# Side-chain substitutions in a nanobody against a Fibrobacter DUF4258 protein

Target, a DUF4258 domain-containing protein from Fibrobacter (possibly one domain of it): MNIKISEHAKQRMDERGVSEEQVRNFFDSNEPISYWKISDFDNSVILVDTVFDGCKFRLVYNALTDTLITLFPRR

Starting nanobody (VHH): QVQLVESGGGMVQPGGSLRLSCAASGFTFSRYDMSWVRRAPGKGPEWVSTISWDGSIINYADSVKGRFTISRDNAKNTLYLQMNSLKPEDTALYYCAALGRPRLFLHWGQGTQVTVSS

The site spans a target strand carrying Tyr35, Trp36, Lys37 and Ile38, the loop before it, and a hydrophobic patch around target Phe27 and Tyr61. The binder surrounds target Trp36 with Asp33, Ser35, Thr50 and Leu99. Its framework lies against target Ile38, and its CDR3 reaches the patch.

All structures and effects reported here are computed, not measured. Numbering is sequential along each chain, and residues belong to the binder unless marked as the target's. Each candidate is built on, and compared with, the working design, the best one so far.

## The target loop and Trp36

With Trp53Tyr and Phe105Arg in place, the target is predicted to be engaged far better than by the starting design. In CDR2, Tyr53 rests against target Pro32, which the tryptophan only grazed. In CDR3, Arg105 just reaches target Asp66, whereas the phenylalanine had no stable partner, and Arg103 loses its salt bridge to that aspartate. Either ring packing or charge complementarity could account for the gain, and both substitutions are carried forward.

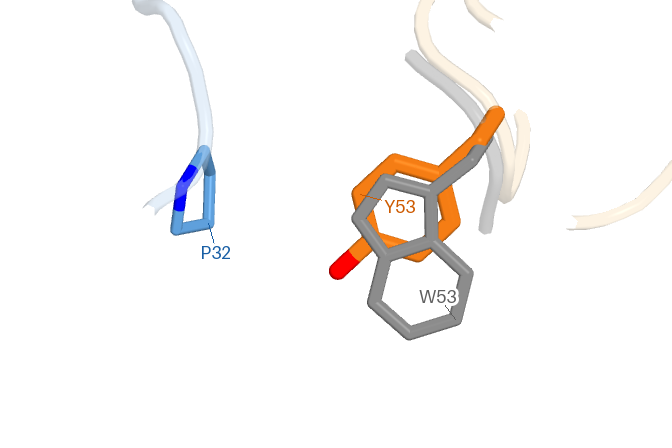
Trp53Tyr beside target Pro32, with the old side chain gray, the new one orange and the target blue. These views use one predicted model apiece and draw its polar contacts as dashes; the text goes by what most predictions agree on, which may be fewer bonds.

Asp33Asn with Leu106Trp sharply lowers predicted affinity. In CDR1, Asn33 stays against target Trp36 but loses the hydrogen bond to it. In CDR3, Trp106 leaves the leucine's place among target Ile38, Ile46 and Ala63 for target Trp36, and nearby framework contacts shift. The indole may be too large, although either change could be responsible.

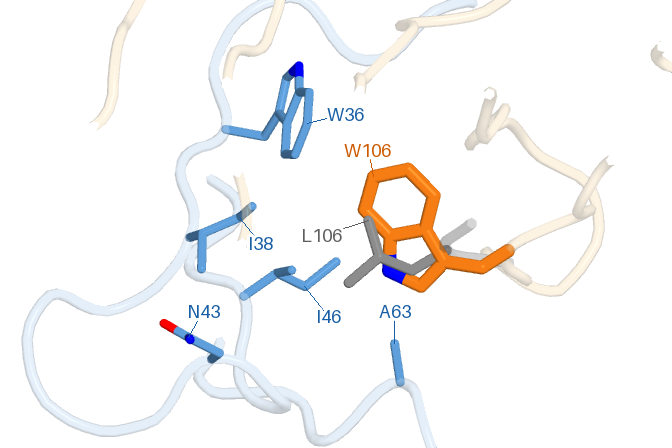
Leu106Trp with target Trp36, Ile38, Ile46 and Ala63.

The next candidate carries Arg101Lys in CDR3, which worsens modelled binding. Arginine hydrogen-bonds to the backbone of target Phe26, Ser29 and Glu31, while lysine keeps only the Glu31 bond and the packing against target Ile33. Since charge is conserved, the loss probably reflects an amine's inability to bridge the loop as a guanidinium group does.

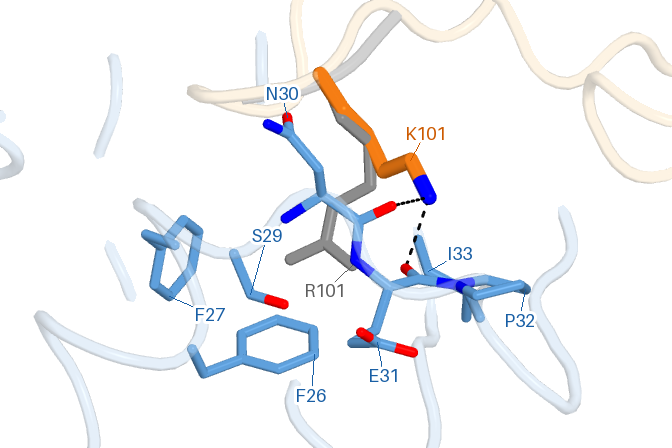
Arg101Lys with target Phe26, Ser29, Glu31 and Ile33.

## Target Tyr35 and the Phe27 patch

Here Met34Tyr and Asn59Trp greatly reduce predicted binding. Position 34 in CDR1 remains marginal to target Trp36, and position 59 in CDR2 still lies against target Tyr35. Trp47 loses target Tyr35 and gains a backbone hydrogen bond to target Asp40, while Leu106 loses target Ile46. The added bulk may displace neighbouring contacts.

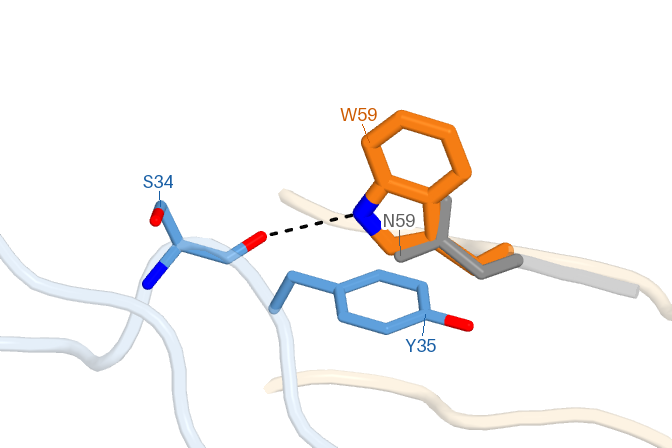
Asn59Trp with target Ser34 and Tyr35.

When Asn59Ile and Leu104Asp enter the binder, expected affinity falls steeply. No reliable pose emerges, so only the old contacts are informative. Leu104 in CDR3 sits against target Phe27 and Tyr61, where burying a carboxylate would probably be costly. Replacing Asn59 beside target Tyr35 may also contribute.

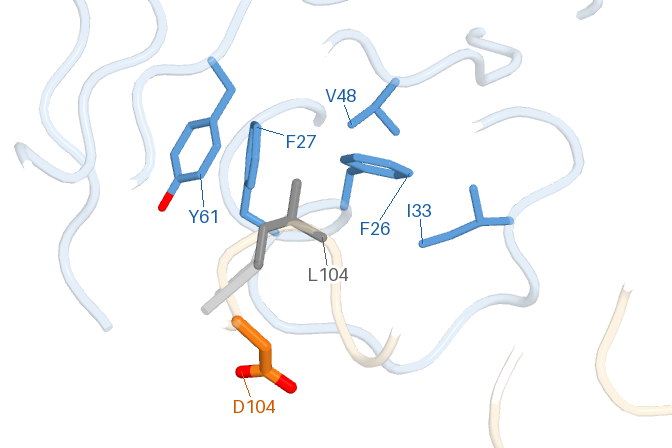
Leu104Asp with target Phe26, Phe27, Ile33, Val48 and Tyr61.

Arg101Lys combined with Leu106Phe greatly weakens the predicted interaction, and the binder's placement becomes uncertain. The lysine is already unfavorable alone. Phenylalanine may additionally crowd the space that Leu106 occupies among target Ile38, Ile46 and Ala63.

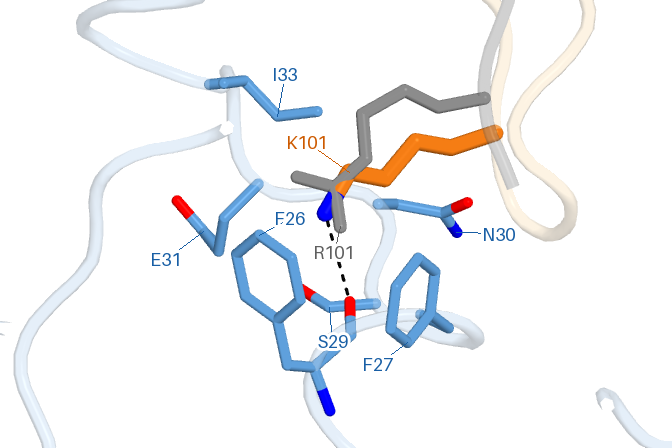
Arg101Lys with target Phe26, Phe27, Ser29, Asn30, Glu31 and Ile33.

With Arg101Tyr and Leu104Trp, the modelled binder engages the target better than the working design does. Trp104 retains target Phe27 and Tyr61, adds target Met1, Phe26, Ile33 and Val48, and hydrogen-bonds to the Phe27 backbone. Tyr101 gives up the arginine's bonds without finding a stable partner, and Pro102 and Arg103 also lose contacts.

Elsewhere, Tyr53 gains a hydrogen bond to the backbone of target Asn30, Ile57 reaches target Pro32, and the Trp47 backbone bonds to target Asp40. Fuller coverage of the hydrophobic patch plausibly outweighs the losses, though this candidate does not separate the two substitutions. Both join the working design.

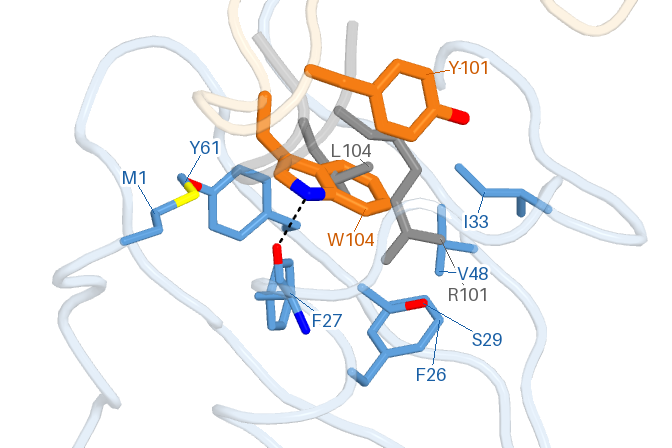
Leu104Trp and Arg101Tyr with target Met1, Phe26, Phe27, Ser29, Ile33, Val48 and Tyr61.

Asn59Trp, now on its own, sharply lowers predicted affinity. The asparagine lies against target Tyr35, and the variant has no dependable pose. The position appears to lack room for an indole, which could also explain the earlier result with Met34Tyr.

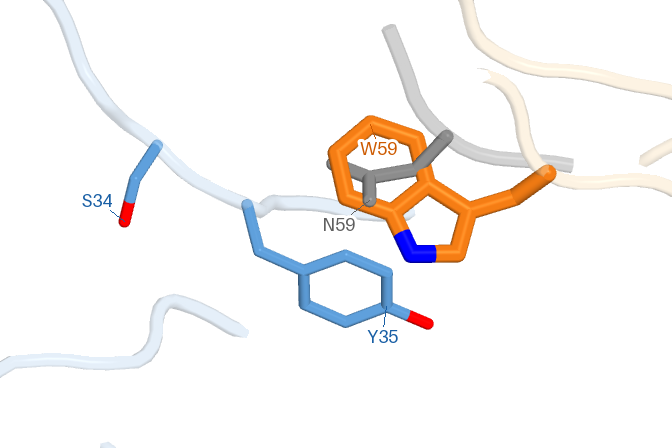
Asn59Trp beside target Ser34 and Tyr35.

## Around target Pro32

The next pair, Asp33Leu and Asp54Phe, makes computed binding much worse. Leu33 touches target Trp36 but cannot hydrogen-bond to it through its side chain. In CDR2, Phe54 loses the aspartate's slight contact with target Pro32, Tyr53 and Ile57 come away from that proline, and the bond from Tyr53 to target Asn30 disappears. The extra hydrophobic surface finds no new partner.

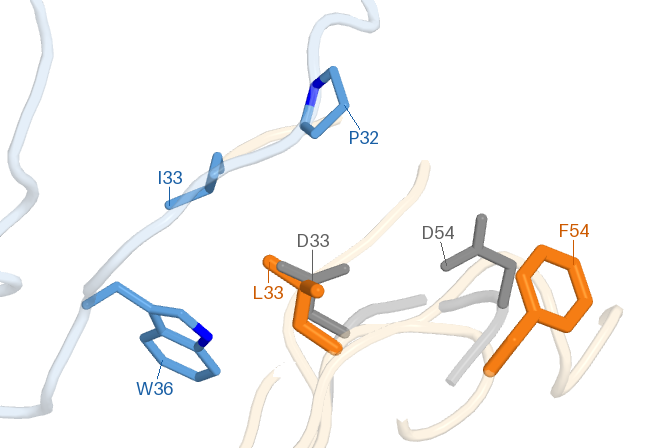
Asp33Leu and Asp54Phe with target Pro32, Ile33 and Trp36.

Here Pro102Arg in CDR3 raises predicted binding. Neither side chain does more than brush target Met1, but neighbouring Tyr101 now settles against target Asn30 and Pro32 and hydrogen-bonds to the backbone of target Ile33. Removing proline's backbone constraint may let the loop seat the tyrosine. The substitution is carried forward.

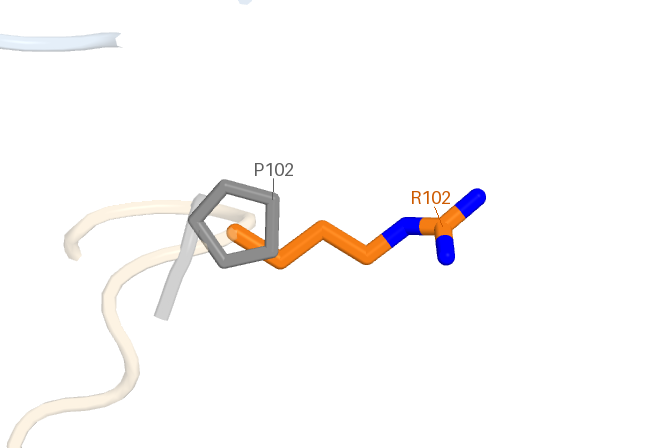
Pro102Arg, with no target residue near enough to be drawn.

## The CDR3 face and target Asp66

When Asp33Asn and Trp104Leu are introduced, expected affinity drops sharply, and the complex cannot be modelled with confidence. Leucine presumably covers less of the target Phe27 patch, and Asn33 previously lacked the hydrogen bond to target Trp36. Their separate costs are unknown.

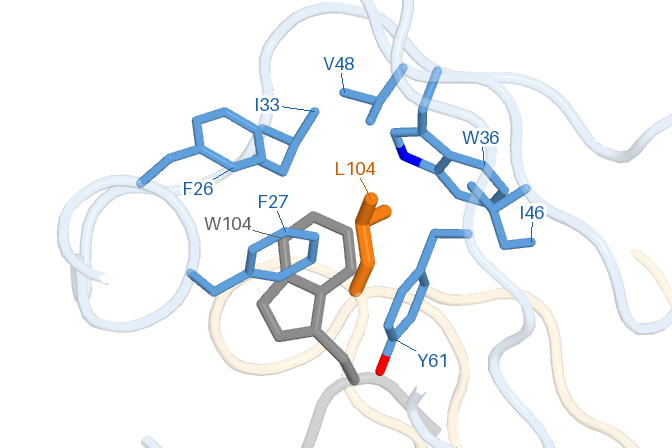
Trp104Leu with target Phe26, Phe27, Ile33, Val48 and Tyr61.

Leu99Val with Arg105Ala greatly weakens the modelled interaction. The shorter Val99 keeps target Trp36 but no longer reaches target Ile46. Ala105 removes the salt bridge that Arg105 by now forms with target Asp66. Tyr53 and Tyr101 also lose contacts with the target loop, suggesting that the disturbance spreads.

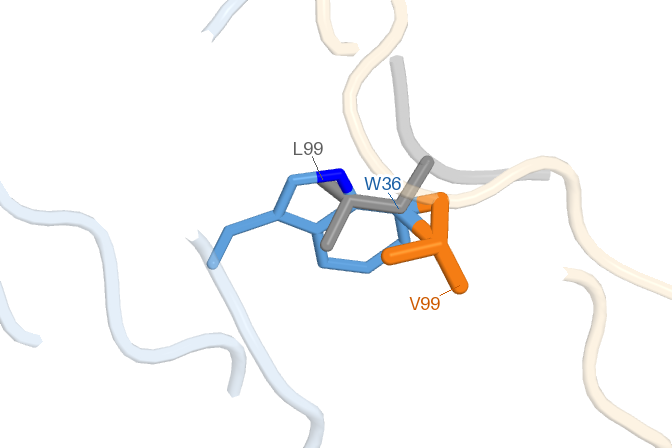
Leu99Val beside target Trp36, with the old binder laid onto the new pose.

With Arg103Tyr, the target is predicted to be engaged about as well as by the working design. Both side chains only skim target Met1, Tyr61 and Asp66, consistent with a position that is now peripheral. Arg103 is retained.

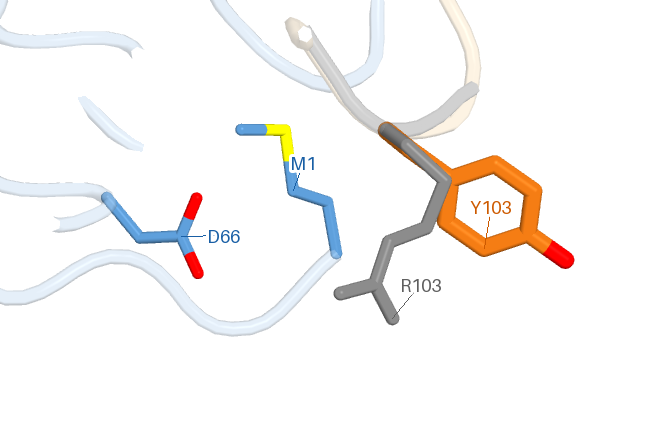
Arg103Tyr with target Met1 and Asp66.

## The CDR2 and CDR3 contact surfaces

Restoring two starting residues, through Tyr53Trp and Trp104Leu, strongly lowers predicted affinity and leaves the pose unresolved. The pair removes both the tyrosine that bonds to target Asn30 and the indole that covers the patch, so either loss may matter.

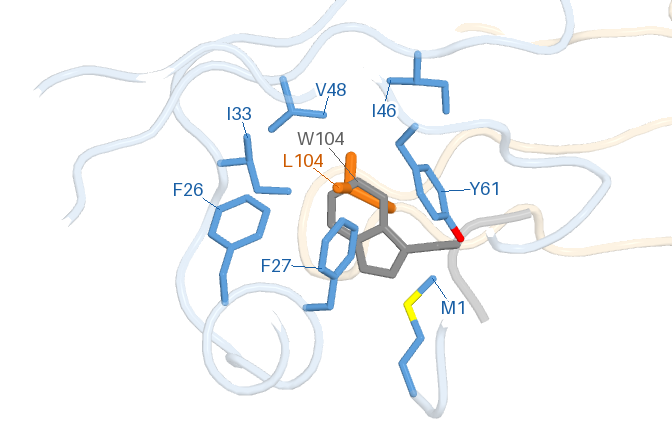
Trp104Leu with target Met1, Phe26, Phe27, Ile33 and Tyr61.

The next candidate, Ile57Thr, makes computed binding much worse. Ile57 lies against target Pro32 and Ser34, and a smaller, more polar threonine probably cannot maintain that packing. No trustworthy pose is available to confirm this.

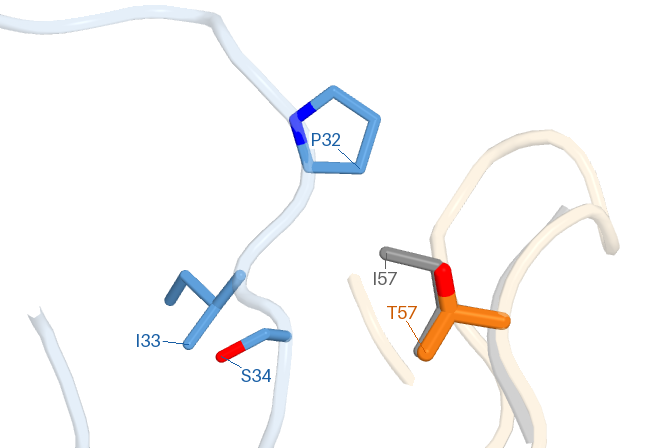
Ile57Thr with target Pro32, Ile33 and Ser34, the variant laid onto the earlier design's pose.

Here Arg103His and Trp104Leu greatly reduce predicted binding, again without a reliable pose. Position 103 makes little contact and tolerates tyrosine, so losing Trp104 from the patch is the likelier cause, although histidine is not tested alone.

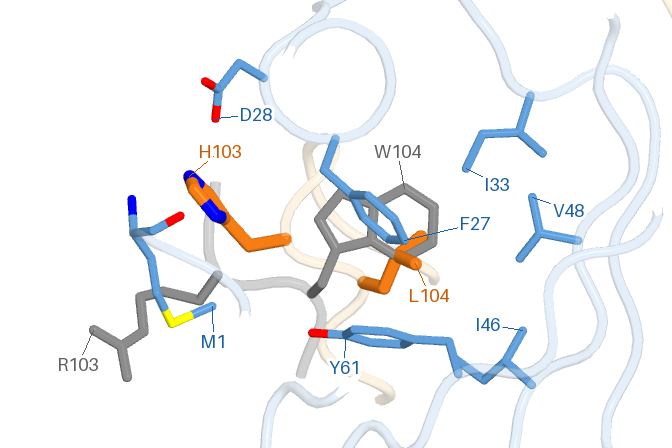
Trp104Leu and Arg103His with target Met1, Phe27, Asp28 and Tyr61.

When Asn59Asp and Tyr101Phe enter the binder, expected affinity falls steeply and the binding geometry becomes uncertain. In the working design, Asn59 and Tyr101 hydrogen-bond to the backbone of target Ser34 and Ile33, respectively. Each substitution roughly preserves shape but removes a side-chain hydrogen-bond donor, which may explain the loss.

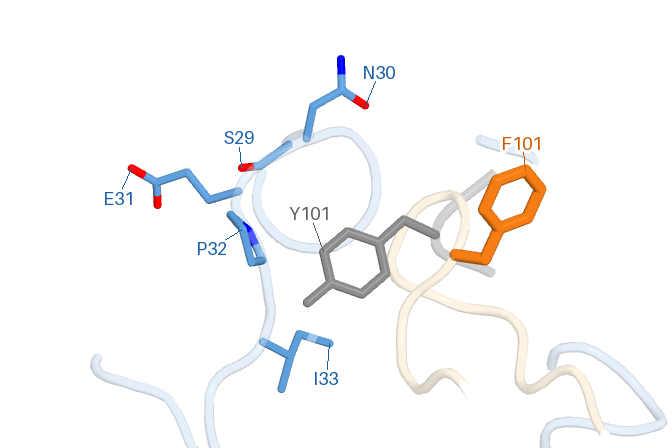
Tyr101Phe with target Ser29, Asn30, Glu31, Pro32 and Ile33.

Leu106Tyr greatly weakens the predicted interaction. Leucine fits among target Ile38, Ser44, Ile46 and Ala63, whereas the tyrosine variant cannot be placed with confidence. This single change supports the inference that the space is poorly suited to aromatic rings.

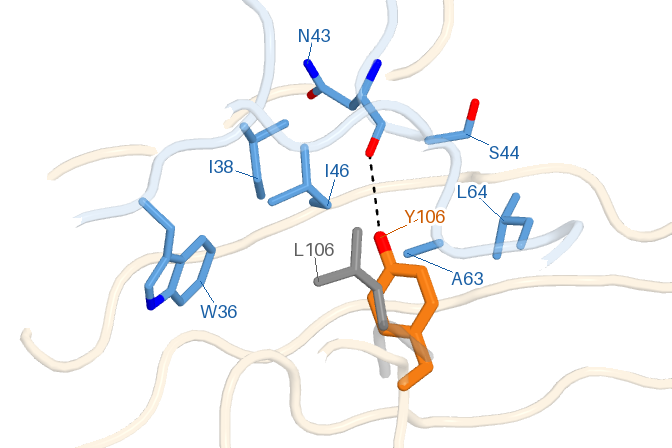
Leu106Tyr with target Ile38, Ser44, Ile46 and Ala63.

## The whole interface

The best design carries Trp53Tyr, Arg101Tyr, Pro102Arg, Leu104Trp and Phe105Arg. Its interface is modelled with confidence, and it is predicted to bind far better than the starting nanobody.

Final sequence: QVQLVESGGGMVQPGGSLRLSCAASGFTFSRYDMSWVRRAPGKGPEWVSTISYDGSIINYADSVKGRFTISRDNAKNTLYLQMNSLKPEDTALYYCAALGYRRWRLHWGQGTQVTVSS

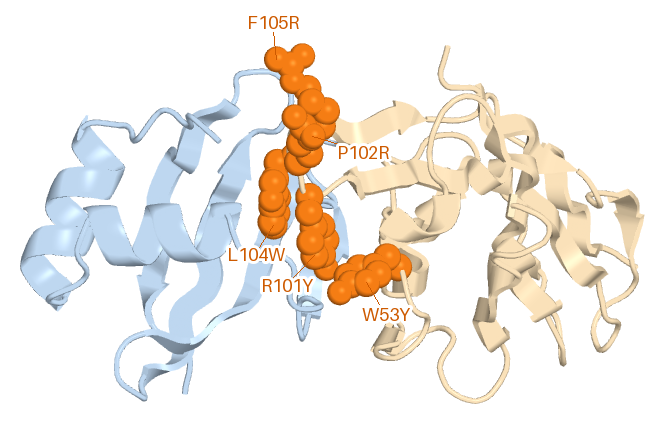
The final complex, with the target pale blue, the binder pale orange and the side chains that differ from the start as orange spheres.

The predictions favor hydrophobic side chains matched in size to each surface: tryptophan at 104 on the target Phe27 patch, leucine at 106 beside target Ile38, isoleucine at 57 on target Pro32, and leucine at 99 against target Trp36 and Ile46. Around these, they favor hydrogen bonds from Tyr53, Asn59 and Tyr101 to the target backbone, Asp33 paired with target Trp36, and Arg105 opposite target Asp66. Support for Asp33, Tyr53, Leu99, Tyr101, Trp104 and Arg105 rests on contacts and paired substitutions only.

Arginine is preferred to proline at 102, apparently through its effect on the loop, and position 103 accepts either arginine or tyrosine. The changes to avoid, on these predictions, are aromatic rings at 106, bulk at 59, threonine at 57, a smaller or acidic residue at 104, and conservative-looking swaps that remove a hydrogen bond to the target.